Substitutions in a nanobody directed at an Enterococcus glyoxalase-family protein

The target is a glyoxalase/fosfomycin resistance/dioxygenase domain-containing protein from Enterococcus. Its site is a largely nonpolar patch of strands, with some polar side chains and a neighboring loop.

Target sequence, possibly one domain of the protein: MYQQLTANLMVDSIEETLVFYQEKLSFSLVASVPNDEGYLQFAIVEKDGLHLMFQERRNLIKEYPMLETSATKPGITLFIKVTDFDQLYQSLKSNVTLAADLHETFYGTKEFAILDNSGYVLTFAES

Starting nanobody: QVQLQESGGGLVQPGGSLRLSCAASGTSLSNLFMGWYRQAPGKERELVASIIMETSTNYAESVEGRFTISRDNVKNTLYLQMNSLKPEDTAMYYCRDLLGTSWGQGTQVTVSS

Backbone model:
Amino acid sequence: MYQQLTANLMVDSIEETLVFYQEKLSFSLVASVPNDEGYLQFAIVEKDGLHLMFQERRNLIKEYPMLETSATKPGITLFIKVTDFDQLYQSLKSNVTLAADLHETFYGTKEFAILDNSGYVLTFAES
Amino acid sequence: QVQLQESGGGLVQPGGSLRLSCAASGTSLSNLFMGWYRQAPGKERELVASIIMETSTNYAESVEGRFTISRDNVKNTLYLQMNSLKPEDTAMYYCRDLLGTSWGQGTQVTVSS
Repeated sequence: MYQQLTANLMVDSIEETLVFYQEKLSFSLVASVPNDEGYLQFAIVEKDGLHLMFQERRNLIKEYPMLETSATKPGITLFIKVTDFDQLYQSLKSNVTLAADLHETFYGTKEFAILDNSGYVLTFAES
Repeated sequence: QVQLQESGGGLVQPGGSLRLSCAASGTSLSNLFMGWYRQAPGKERELVASIIMETSTNYAESVEGRFTISRDNVKNTLYLQMNSLKPEDTAMYYCRDLLGTSWGQGTQVTVSS
């Protein structure tokens, strides 16, 4: 059966992405792979048992040529359920770009969404 | 279910060597991103070495040049070769899937003068 699912996000700079995820979202670096020039081509980050993977655009396209693009254009969003929602919102709202400000969904939960450094939308929802 | 069993710890003198083993069952290690973590008394667990893809290894600065992570896909076993051991390497050592959430029992390494 399926055992684990982890998103692998195309990014233009893993170094800049790590700065964003570590400093703004408190993720920790778990592993990285440099290219021949010493820049990172792949990284894994973790927070609270949740993982994300990032792969540098040119390197990812070599592995999967059907993903060819001249610039990273995020085509997915991430939906993240959290505890301590109000505290998270207060800590982030003036420190990141909001994609959607605090609102209540039609089914009665609070949400907001941010943009990461590459333009990926992360929606945080109250558990 | 993936099951991981650490072994090979022990008491060694500074400058000595140990080789830790991590036997895996329930899946092939070649399908996993693997790492060795350690936890000293009163400290948080820290990643000391990882291996992803066949040849991409990463090391904490404190162990680089002294520790070597490797795996044997035939024996389905992950290894950590620890050379030039120092008292600060004293810790419980754990192997883990980097993307996993569970911990094994670990194996104790004690480096004392």

Residues are numbered sequentially along each chain, not by an antibody scheme. All structures and binding effects here are computed, and however plausible, none has been measured.

The nanobody initially lays Phe33 of CDR1, framework Leu47, Ile52 and Ser56 of CDR2, and Leu98 and Leu99 of CDR3 against target Val30, Ala31, Val33, Phe42, Ile44 and His51. Each mutant is compared with the reference, the best design so far. Substitutions always refer to the nanobody.

The first mutant, S56Y with L98H, is predicted to bind far worse. In the reference, Ser56 rests on target Val33, while Leu98 covers target Val30 and hydrogen-bonds through its backbone to target His51. The mutant cannot be placed reliably. Bulk at 56 or a polar ring against valine could be responsible.

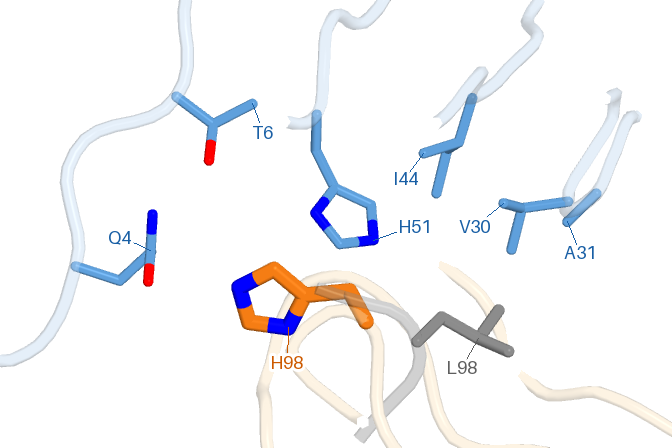
L98H near target Val30 and His51, with the old side chain gray, the new one orange and target residues blue. Throughout, dashed lines are the polar contacts of just the one model drawn; the discussion ignores those that don't recur across predictions.

E54G, in CDR2, leaves predicted binding about the same. Neither glutamate nor glycine holds a lasting contact with the target, and the packing of nanobody Leu47, Ile52 and Leu98 merely reshuffles. The substitution is not kept.

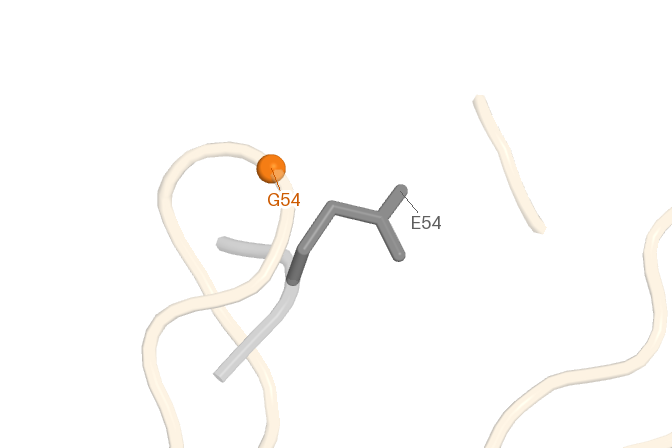
E54G, with no target residue close enough to be drawn.

L99T is computed to be unfavorable. Leu99 lies against target Ile44 and His51, whereas threonine yields no dependable model of the complex. Shorter and partly polar, it probably cannot cover the same surface.

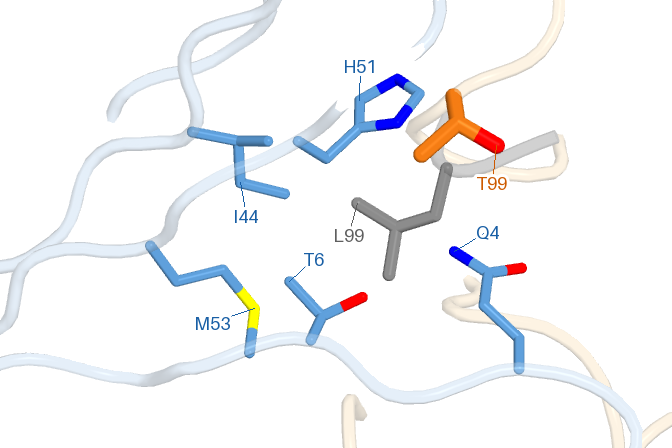
L99T beside target Gln4, Ile44 and His51.

For I52R, S56N and L99N together, the predicted effect is strongly negative. Ile52 normally spans target Ala31, Val33 and Phe42, with Ser56 also on Val33 and Leu99 on target Ile44 and His51. No convincing binding mode remains. Charged and polar groups are costly to bury against hydrocarbon, although the blame cannot be divided.

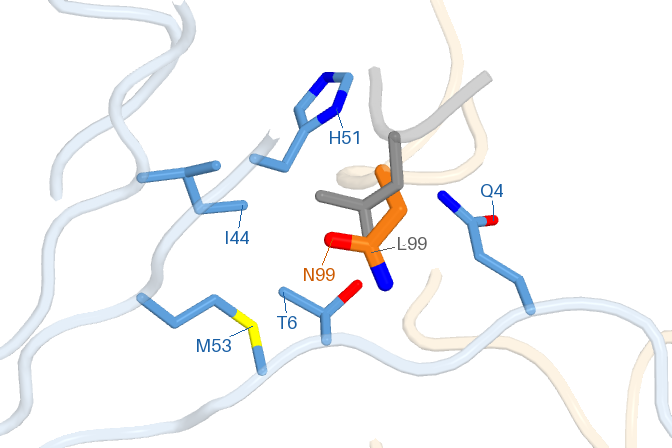
L99N beside target Ile44, His51 and Met53.

The pair I52F and S56R is predicted to bind worse, and its position on the target is uncertain. Both substitutions enlarge side chains that meet target Val33, so crowding is a reasonable guess.

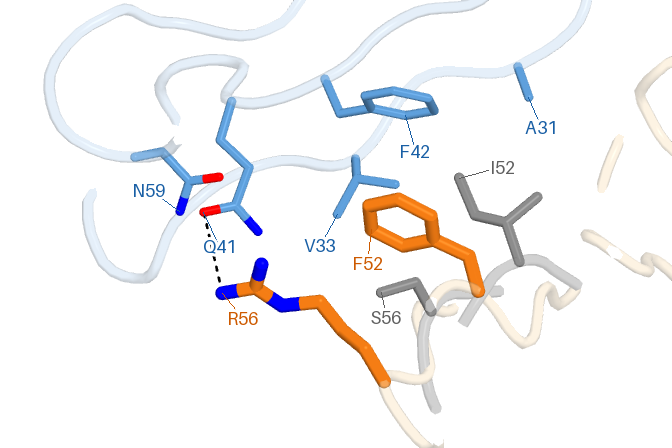
I52F and S56R near target Ala31, Val33 and Phe42.

G100I with T101Q, in CDR3, is computed to be unfavorable. Gly100 only grazes target Gln4 and His51, and Thr101 brushes target Gly49. Such faint contacts do not explain why the mutant lacks a reliable placement, though the loop may need glycine's flexibility.

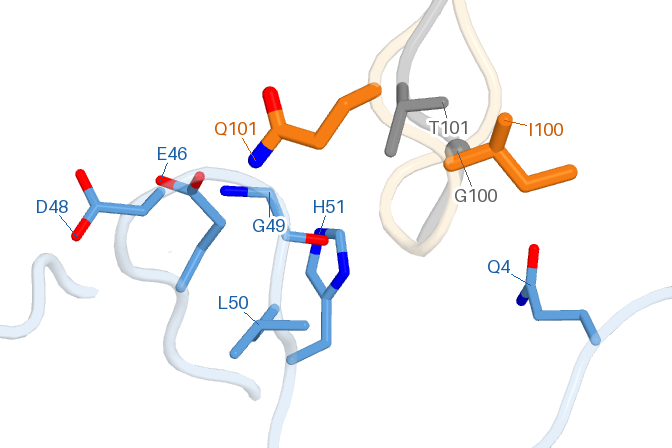
G100I and T101Q laid onto the reference pose, near target Gln4, Gly49 and His51.

The predicted effect of N58L, in CDR2, is positive. Asn58 hydrogen-bonds to the backbone of target Ser32; leucine gives that up and settles against target Leu29 and Ala31. Burying nonpolar surface seems worth more here than a hydrogen bond that water could also supply. This mutant becomes the reference.

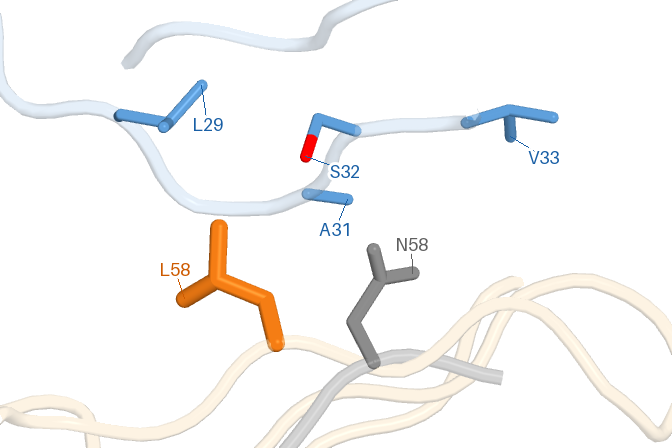
N58L near target Leu29, Ala31 and Ser32.

Adding F33A and L98I is computed to be strongly favorable. Phe33 presses on target Phe42 and Ile44, while alanine only skims Ile44. Ile98 keeps the backbone bond to target His51 and restores the contact with target Val30, which Leu98 no longer makes in the reference. Nanobody Leu58 also reaches Val30, and framework Tyr37 gains a hydrogen bond to target Glu46, though Ile52 leaves target Ala31. Removing the ring may let the nanobody seat differently, but neither substitution can take sole credit. Both pass into the new reference.

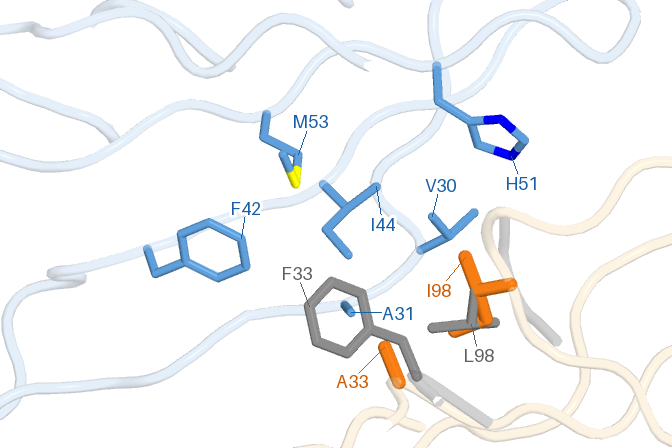
F33A and L98I near target Val30, Phe42, Ile44 and His51.

I52V makes little predicted difference. Valine stays on target Val33 but, one carbon shorter, no longer reaches target Phe42. That contact appears dispensable in this setting, and the reference keeps isoleucine.

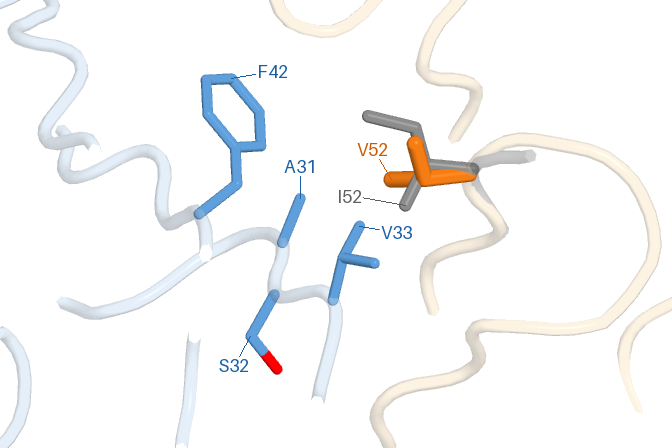
I52V near target Val33 and Phe42.

With S56M and L99Y, the nanobody is predicted to bind much worse. In the reference, Ser56 touches target Val33, and Leu99 adds a backbone hydrogen bond with target Gln4 to its packing on target Ile44 and His51. The mutant has no trustworthy modelled arrangement, perhaps because one or both replacements are too large.

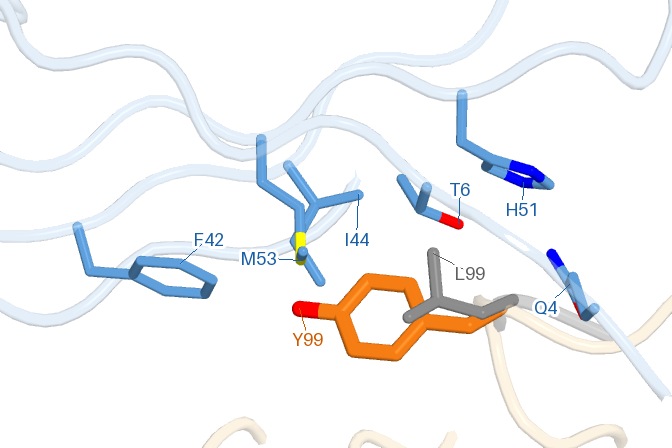
L99Y laid onto the reference pose, near target Gln4, Ile44 and His51.

S56A is computed to be roughly neutral. Alanine sits on target Val33 just as serine does, suggesting that the hydroxyl adds little. The reference is unchanged.

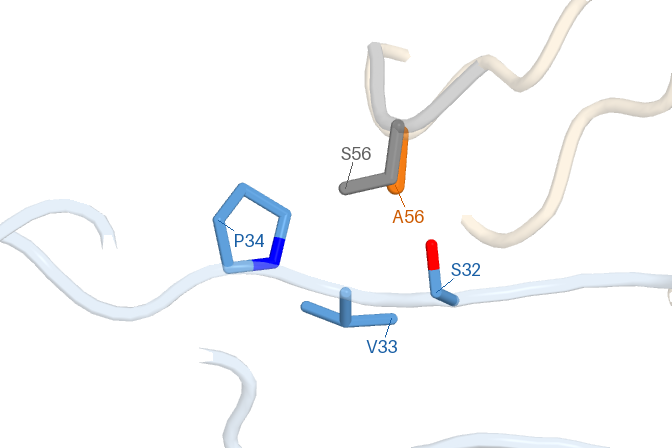
S56A beside target Ser32, Val33 and Pro34.

Combining I98S and L99H has a large negative predicted effect. The aliphatic side chains covering target Val30, Ile44 and His51 both give way to polar ones, and the complex can no longer be modelled with confidence. Loss of this nonpolar cover is the likely cause.

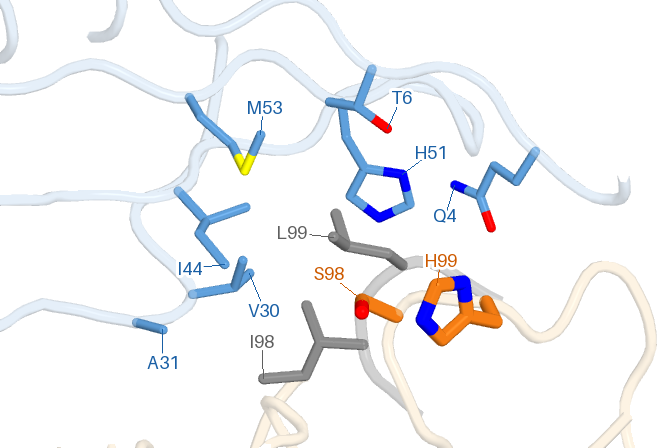
I98S and L99H laid onto the reference pose, near target Val30, Ile44 and His51.

L99Y alone is predicted to bind far worse. Tyrosine still meets target Ile44 and His51 and leans on target Gln4, but the backbone bond to Gln4 disappears. Nanobody Tyr37 loses its bond to target Glu46 and nanobody Met53 leaves target Val33, while Ile52 regains target Ala31. The ring seems to shift the whole interface, and could by itself account for the result with S56M and L99Y.

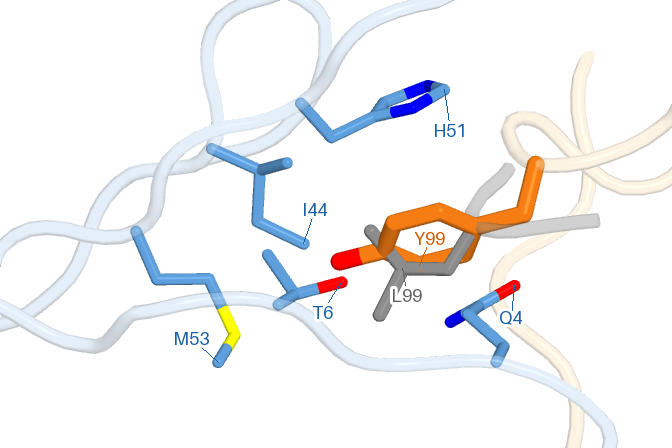
L99Y among target Gln4, Thr6, Ile44 and His51.

The combination of I52V, S56A and I98L is computed to be unfavorable. Val52 loses target Phe42, Ala56 stays on target Val33, and Leu98 keeps both the packing on target Val30 and the bond to target His51. Since the first two substitutions are individually neutral in the predictions, suspicion falls on I98L, though small losses could also add up. The contacts do not show why isoleucine would fit better.

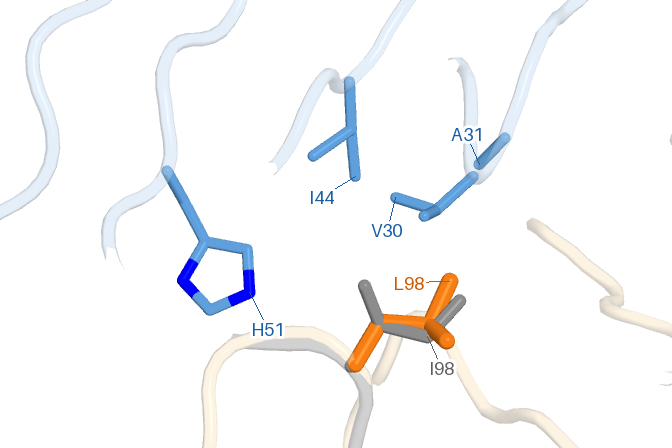
I98L near target Val30, Ile44 and His51.

For S50R, I52F and I98A, the predicted effect is sharply negative, with no credible placement on the target. In the reference, Ser50 of CDR2 hydrogen-bonds to the backbone of target Val30, Ile52 lies on target Val33 and Phe42, and Ile98 covers the Val30 side chain. Arginine and phenylalanine may crowd the strand, while alanine may leave a gap.

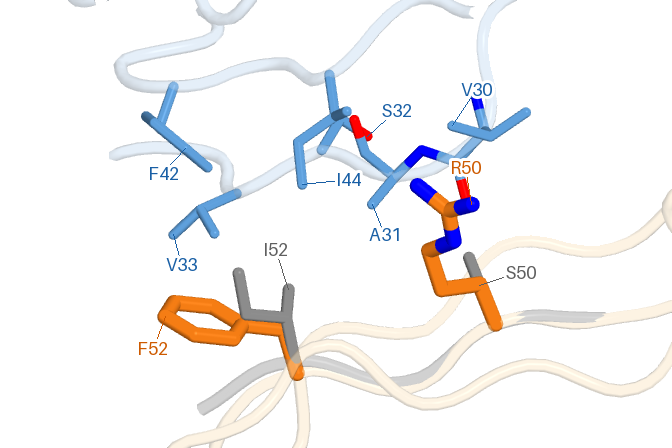
S50R and I52F laid onto the reference pose, near target Val30, Val33 and Phe42.

The mutant carrying M53G, S56A and L58Y is predicted to bind better. Gly53 gives up methionine's contact with target Val33, Ala56 maintains its own, and Tyr58 takes over leucine's place on target Leu29 and Val30. Nanobody Ser50 and Ile52 both gain packing on target Ala31. A broader ring or a more pliable CDR2 may improve the fit, but these effects are not separated. All three substitutions are kept.

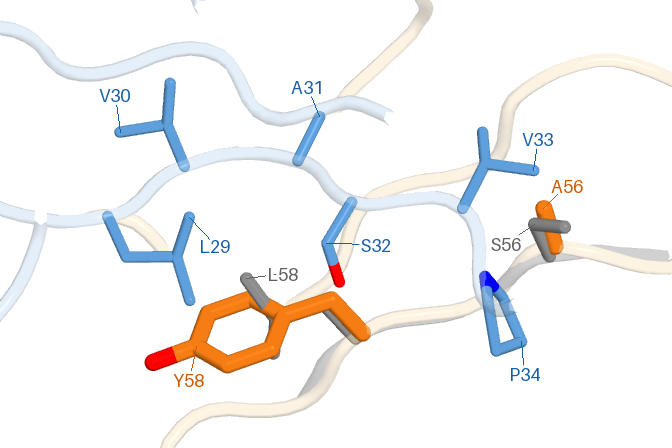
S56A and L58Y along the target segment from Leu29 to Pro34.

This last mutant is the best overall. It differs from the start by F33A, M53G, S56A, N58Y and L98I, has a confidently modelled interface, and is predicted to bind far better.

Final nanobody: QVQLQESGGGLVQPGGSLRLSCAASGTSLSNLAMGWYRQAPGKERELVASIIGETATYYAESVEGRFTISRDNVKNTLYLQMNSLKPEDTAMYYCRDILGTSWGQGTQVTVSS

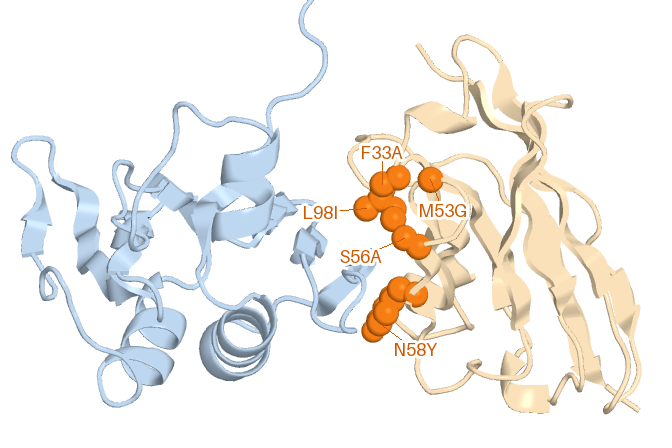
The final complex, with the target pale blue, the nanobody pale orange and side chains that differ from the start as orange spheres.

Against this target, the predictions favor nonpolar side chains of well-matched size. In CDR3, they prefer isoleucine at 98, over target Val30, and leucine at 99, over target Ile44 and His51. In CDR2, they favor isoleucine or valine at 52 and alanine or serine at 56, both against target Val33, with leucine or tyrosine at 58 against target Leu29. Alanine at 33 and glycine at 53 belong to the best design, though neither is tested alone.

Framework Leu47 adds packing on target Val30, and polar contacts complete the modelled interface. Nanobody Ser50 bonds to the Val30 backbone, the Ile98 backbone bonds to target His51, and target Glu46 takes a hydrogen bond from Tyr37 and a salt bridge from Arg96.

The predictions argue most directly against threonine or tyrosine at 99. On evidence from combined substitutions only, they also discourage polar or very small residues at 98, bulky or charged ones at 50, 52 and 56, and enlarging 100 and 101 together.